Engineer: Which surface does the antibody Fv cover on this target, a phosphopantetheine attachment site domain from Eubacteriales?
Target sequence: MEIKQVILKILSSNTEIGEKIHNIKEDESLLDYGMDSLQMMRTVVEIEKALDFKFCDEDLLTANFTSIGSILASVKSVLSDTENN
Starting design: VH: QVQLQQPGAELVKPGASVKMSCKASGYTFTLNYMTWVKQRPGQGLEWIGDIYADDGKTNYNEKFKSKATLTVDTSSSTAYMQLRSLTSEDSAVYYCARTIYYGPEYGYAMIYWGQGTSVTVSS VL: DIVLTQSPVSLAVSLGQRATISCRASESLLSGDFNLLYWYQQKPGQAPKLLIYRASRLRSGIPARFSGSGSRTDFTLTIHPVEADDVATYYCQQSYKFPFTFGGGTKLEIK

This is the structural model for those sequences.
Amino acid sequence: MEIKQVILKILSSNTEIGEKIHNIKEDESLLDYGMDSLQMMRTVVEIEKALDFKFCDEDLLTANFTSIGSILASVKSVLSDTENN
Amino acid sequence: QVQLQQPGAELVKPGASVKMSCKASGYTFTLNYMTWVKQRPGQGLEWIGDIYADDGKTNYNEKFKSKATLTVDTSSSTAYMQLRSLTSEDSAVYYCARTIYYGPEYGYAMIYWGQGTSVTVSS
Amino acid sequence: DIVLTQSPVSLAVSLGQRATISCRASESLLSGDFNLLYWYQQKPGQAPKLLIYRASRLRSGIPARFSGSGSRTDFTLTIHPVEADDVATYYCQQSYKFPFTFGGGTKLEIK
Repeated sequence: MEIKQVILKILSSNTEIGEKIHNIKEDESLLDYGMDSLQMMRTVVEIEKALDFKFCDEDLLTANFTSIGSILASVKSVLSDTENN
Repeated sequence: QVQLQQPGAELVKPGASVKMSCKASGYTFTLNYMTWVKQRPGQGLEWIGDIYADDGKTNYNEKFKSKATLTVDTSSSTAYMQLRSLTSEDSAVYYCARTIYYGPEYGYAMIYWGQGTSVTVSS
Repeated sequence: DIVLTQSPVSLAVSLGQRATISCRASESLLSGDFNLLYWYQQKPGQAPKLLIYRASRLRSGIPARFSGSGSRTDFTLTIHPVEADDVATYYCQQSYKFPFTFGGGTKLEIK
């Protein structure tokens, strides 16, 4: 299962968006589909668990987690980092 | 608090089959692979295969394809390995390991291992 | 199959000194920008524990005295300073192509 599919499953399970996530474009705001700040933080925690890493403080900007595309880019940035956070 | 519960030991007769379990808790079972690894006494580790917990799709080491069958029960968050036609060469510790596949660029890591099931094939 | 050859088979190191463990692959493990080589620690009577992803990325929660380096076919696990808790066998593992394979292991002891 690729990283994007893990993210989609986590969003489906941890937000009010549910299965509608499969019909949302990567650049669309998840806030427009009902994700609130609590659901966003739950999503962050579940991603960290599922992929075995921690976001650093500078990665935890709201803008980094408001779309499928921005979440995916944030995850790939952490995985590409050669230094531990 | 990830846990992978494996039975500690299985004593089996040559020619028989054994089915061992790996019960997962503390994480979302269907997001990850479960990997099975063999370790004979005083020897290294051999990758047997893996199973994706969501859809049950498997990858096997060819060496083990006729020996091992991997399955999952998602309702109980349990992975199983059945070994058939047992011989003394199958006496080993068998680990299950929670495994993340990050894709072809970032790889595949066995991030948490059960404590293993010691299989003894009595001759 | 990709063969991973570890050396030495065993070593004894004094507390506070440096331990160096080598893993050589029979073919390059580089996939894009990353070497798909992993390091595990197995203490006596215990299951293996992942230390390092992709040759050099230390797993969260693993002490910084563990480090990995190398590229393509030649990889090194370094432990500095060695502590009593580090008595274990260390394995490299590749996830570059099926079947995934492990090195033969390197046993670290305190002398």

Analyst: It covers the target's N-terminus and first helix (Met1 to Ile10), a helix end and loop (Lys49 to Asp52), and the last helix leading into the tail. Numbering is sequential along each chain, not a standard antibody scheme. Every structure and binding effect here is computed rather than measured.

Engineer: What does light R59K, in CDR-L2, do?

Analyst: It is predicted to be neutral. Lysine keeps arginine's salt bridge to target Asp52, so either positive side chain seems to serve. Arg59 stays.

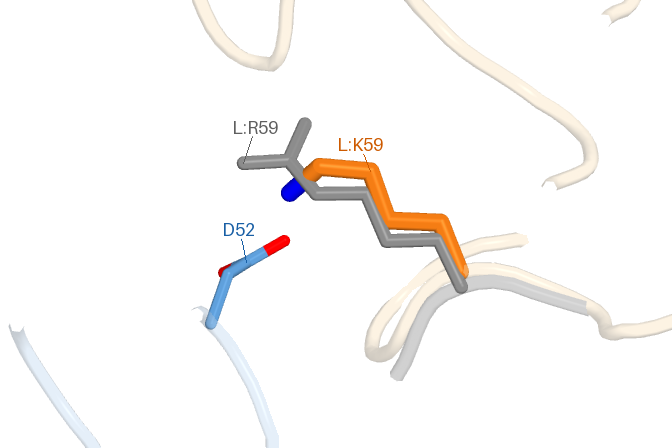
Light R59K beside target Asp52, with the old side chain gray, the new one orange and target residues blue. Only one of the repeated predictions is pictured each time, with dashes for its possible hydrogen bonds; only those that persist from model to model count as bonds in the text.

Engineer: And light F34V, in CDR-L1?

Analyst: This replacement is predicted to be beneficial. Phenylalanine rests against target Ser80, whereas valine makes no steady contact in this mutant. However, heavy Tyr106 now packs against Ser80, and light Ser56 gains hydrogen bonds to target Thr82 and Asn84. Removing the ring may let the target's tail settle closer. This becomes the best design so far.

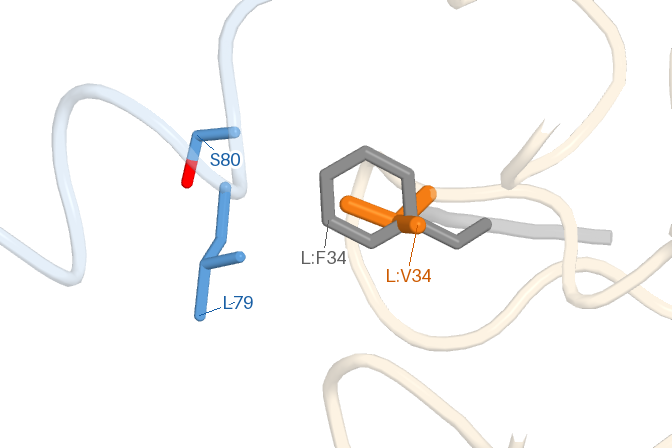
Light F34V with target Leu79 and Ser80.

Engineer: What about heavy G103F, in CDR-H3?

Analyst: The prediction is strongly deleterious. Glycine only grazes target Glu2, and with phenylalanine no reliable binding arrangement emerges. The loop may need glycine's small size or backbone freedom, so it stays.

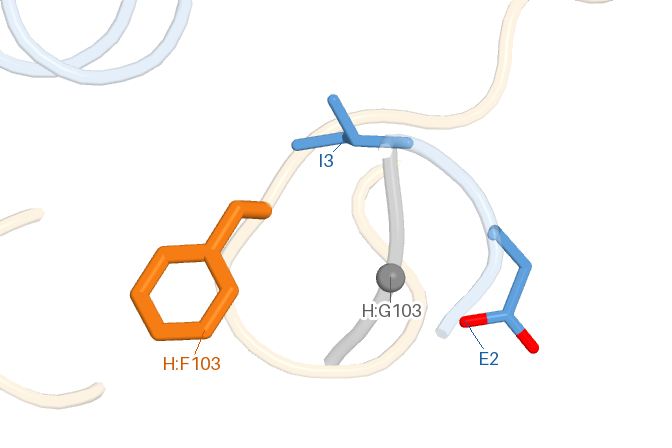
Heavy G103F, laid onto the earlier design's pose, with target Glu2 and Ile3.

Engineer: How does heavy I111G, late in that loop, fare?

Analyst: It is also predicted to be strongly deleterious. Isoleucine lies against target Asp52, and glycine loses that contact. Heavy Tyr106 also loses its packing on target Ile3 and hydrogen bond to Ser80, while light Ser56 releases target Thr82. Such distant losses suggest that Ile111 supports the loop's shape. It is retained.

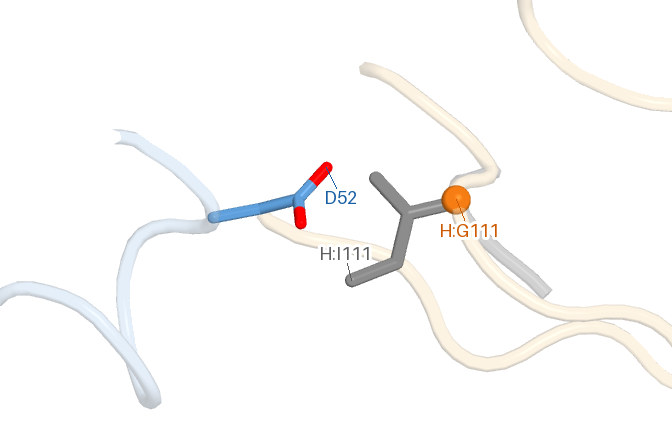
Heavy I111G with target Asp52.

Engineer: What happens with heavy Y52A, in CDR-H2?

Analyst: That mutant is predicted to be neutral. Tyrosine's hydrogen bond to target Lys9 disappears, as does heavy Tyr101's contact with target Glu2. Both appear dispensable, perhaps because heavy Asp54 still pairs with Lys9. The best design so far is unchanged.

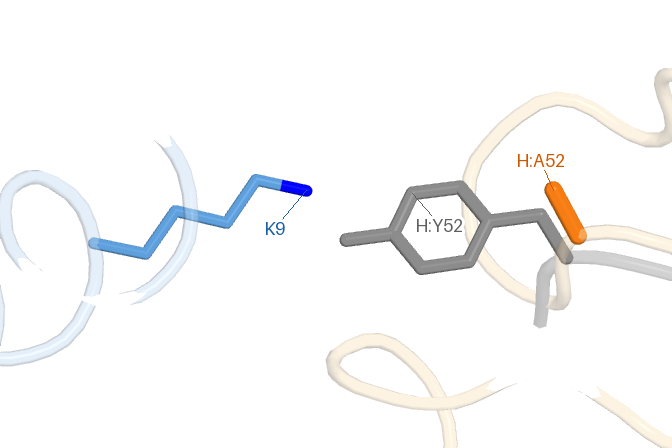
Heavy Y52A with target Lys9.

Engineer: And heavy R98I, at the base of CDR-H3?

Analyst: A strongly deleterious effect is predicted. Arginine hydrogen-bonds to the backbone of target Lys49, near a helix end, where exposed carbonyls generally welcome a positive donor. Isoleucine cannot supply one, and the mutant has no dependable placement on the target. Arg98 stays.

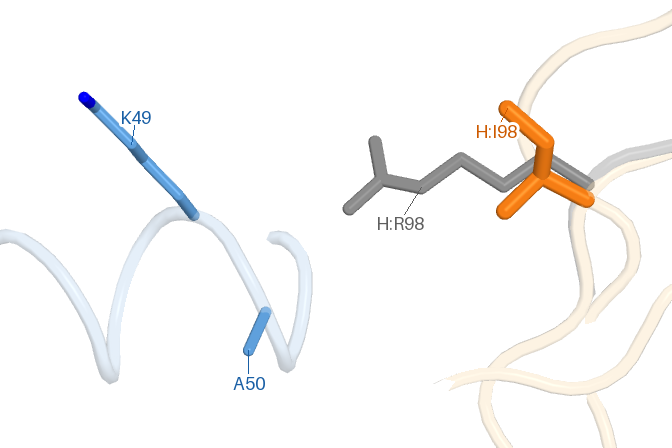
Heavy R98I, laid onto the earlier design's pose, with target Lys49 and Ala50.

Engineer: What does heavy N32I do in CDR-H1?

Analyst: It is predicted to be deleterious. Asparagine's amide bonds to the backbone of target Ala50, while isoleucine finds no lasting contact. Heavy Leu31 also leaves target Ile10, and heavy Tyr52 and Asp54 both lose target Lys9. Asn32 may position this whole edge of the interface, and it is kept.

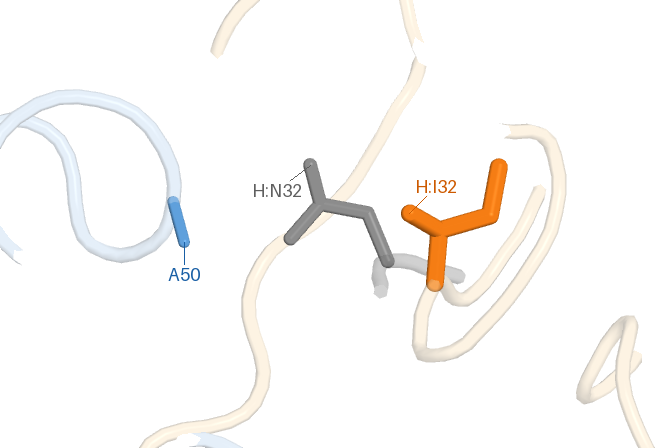
Heavy N32I with target Ala50.

Engineer: How about heavy R98Y?

Analyst: The replacement is predicted to be deleterious, though less so than isoleucine. Tyrosine merely brushes target Lys49 and Ala50, without arginine's backbone bond. Heavy Thr30 and Tyr33 gain contacts with target Lys9 and Met1 respectively, but heavy Leu31 loses target Ile10 and heavy Tyr101 loses target Glu2. Both replacements suggest that arginine's long, charged donor matters, so it remains.

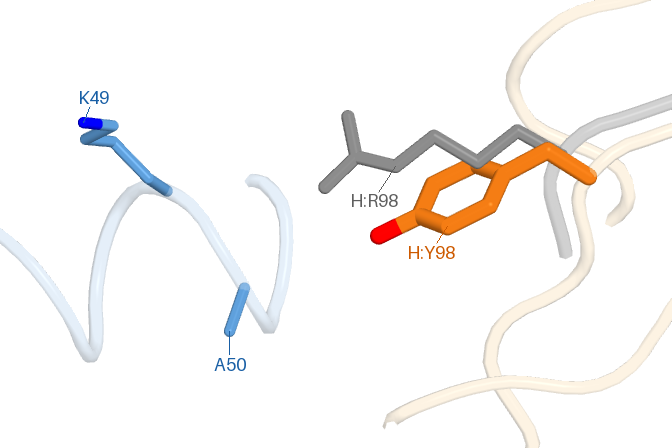
Heavy R98Y with target Lys49 and Ala50.

Engineer: And heavy G103K?

Analyst: It is predicted to be strongly deleterious. Lysine might seem a partner for target Glu2, which glycine skims, yet the modelled complex becomes unreliable. With both an aromatic and a charged residue faring badly, room or backbone geometry is the likelier constraint. Gly103 stays.

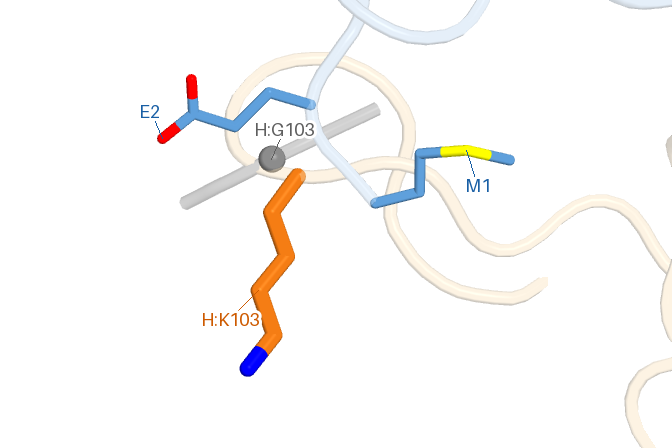
Heavy G103K with target Met1 and Glu2.

Engineer: What comes of heavy I100V, in CDR-H3?

Analyst: The prediction is beneficial. Isoleucine touches target Leu51 and Asp52, whereas valine, one carbon smaller, keeps only the hydrophobic contact with Leu51. It may fit more comfortably, though the contacts alone don't explain the gain. This is now the best design so far.

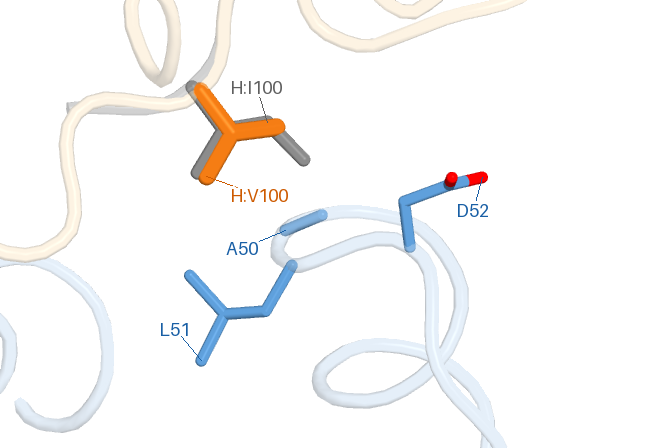
Heavy I100V with target Ala50, Leu51 and Asp52.

Engineer: What if heavy Y33K, heavy Y102R and light V34S come together?

Analyst: The combination is predicted to be strongly deleterious, with no trustworthy pose. Beforehand, heavy Tyr33 has no steady contact and light Val34 just grazes target Leu79 and Ser80. Heavy Tyr102 bonds to target Leu51's backbone and packs against Leu51 and Leu79. Putting a charge against those leucines is a plausible cause, but no replacement is isolated. None is carried forward.

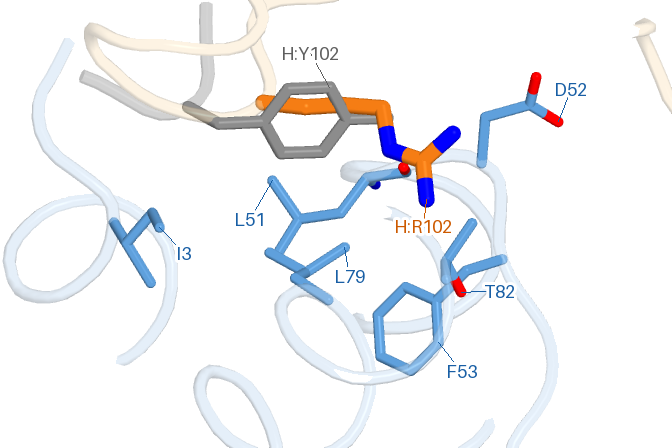
Heavy Y102R with target Ile3, Leu51, Asp52, Phe53, Leu79 and Thr82.

Engineer: And heavy Y52D and Y101N with light Y53H, a framework position?

Analyst: Together they are predicted to be beneficial. Heavy Asp52 trades tyrosine's bond to target Lys9 for one to target Met1's backbone. Heavy Asn101 brushes Met1, where tyrosine has no steady contact. Light His53 keeps the packing and side-chain hydrogen bond with target Asp52 but loses the backbone bond. Elsewhere, heavy Asp54 gains contact with Met1 and heavy Tyr106 leaves target Ile3. Smaller polar residues may suit the target's N-terminus, but the credit cannot be divided. All three enter the best design so far.

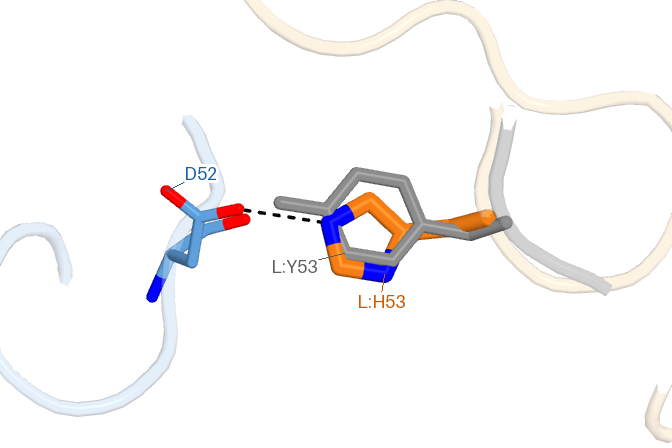
Light Y53H with target Asp52.

Engineer: What does heavy A109R, in CDR-H3, change?

Analyst: Its effect is predicted to be neutral. Alanine has no steady contact, while arginine forms a salt bridge and backbone bond with target Asp52. Light Arg54 and Arg57 gain backbone bonds to target Val78 and Thr82 respectively. However, light His53 loses its bond to Asp52, light Ser56 its bond to Thr82, and light Val34 its contact with target Ser80. Gains and losses apparently cancel, and Ala109 stays.

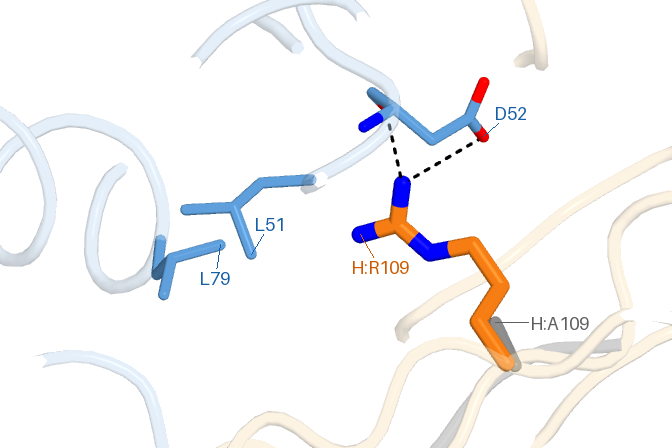
Heavy A109R with target Leu51, Asp52 and Leu79.

Engineer: What about light R54M, in CDR-L2?

Analyst: This one is predicted to be deleterious. Methionine preserves the packing against target Leu79 but cannot make arginine's hydrogen bond to its backbone. This helix end, too, seems to favor a positive donor, so Arg54 is kept.

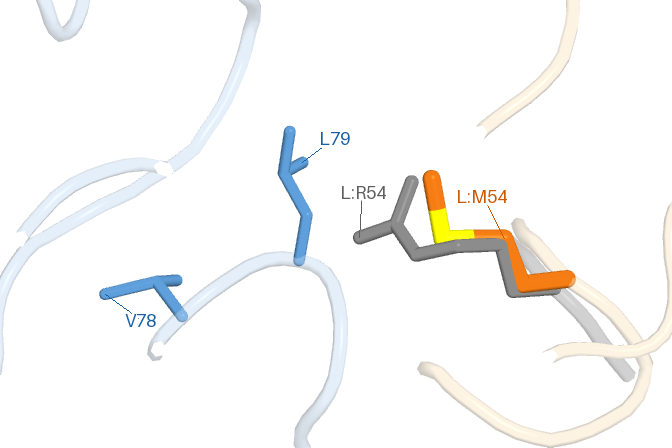
Light R54M with target Val78 and Leu79.

Engineer: And heavy Y106F, in CDR-H3?

Analyst: A neutral result is predicted. Both rings lie against target Lys76, Leu79 and Ser80, suggesting that the hydroxyl adds little. Tyr106 stays.

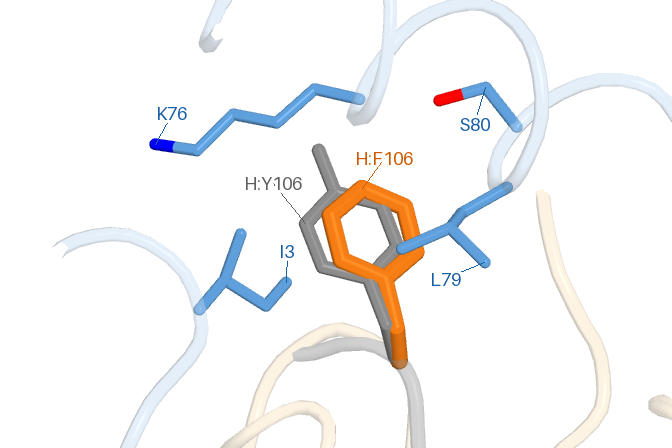
Heavy Y106F with target Ile3, Lys76, Leu79 and Ser80.

Engineer: Which design is best overall?

Analyst: The one with light F34V and Y53H and heavy Y52D, I100V and Y101N. Together these are predicted to be strongly beneficial relative to the start, with a confidently modelled interface.
Final design: VH: QVQLQQPGAELVKPGASVKMSCKASGYTFTLNYMTWVKQRPGQGLEWIGDIDADDGKTNYNEKFKSKATLTVDTSSSTAYMQLRSLTSEDSAVYYCARTVNYGPEYGYAMIYWGQGTSVTVSS VL: DIVLTQSPVSLAVSLGQRATISCRASESLLSGDVNLLYWYQQKPGQAPKLLIHRASRLRSGIPARFSGSGSRTDFTLTIHPVEADDVATYYCQQSYKFPFTFGGGTKLEIK

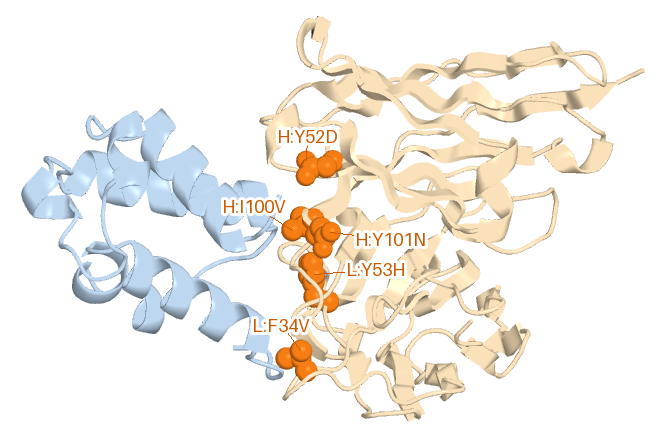
The final complex, with the target pale blue, the binder pale orange and side chains that differ from the start as orange spheres.

Engineer: What does this target want from a binder?

Analyst: The predictions favor hydrogen-bond donors at its helix ends: heavy Arg98 and Asn32 for the backbone of target Lys49 and Ala50, and light Arg54 for that of Leu79. Target Leu51 and Leu79 take hydrophobic packing from heavy Val100, Tyr102 and either aromatic ring at heavy 106. Target Asp52 pairs with a positive residue at light 59, and target Lys9 with heavy Asp54.

They also favor valine at light 34 and heavy 100, glycine at heavy 103 and isoleucine's bulk at heavy 111. They argue against replacing those donors with hydrophobic residues, enlarging heavy Gly103 or stripping heavy Ile111, and show no gain from a further positive partner for target Asp52 at heavy 109.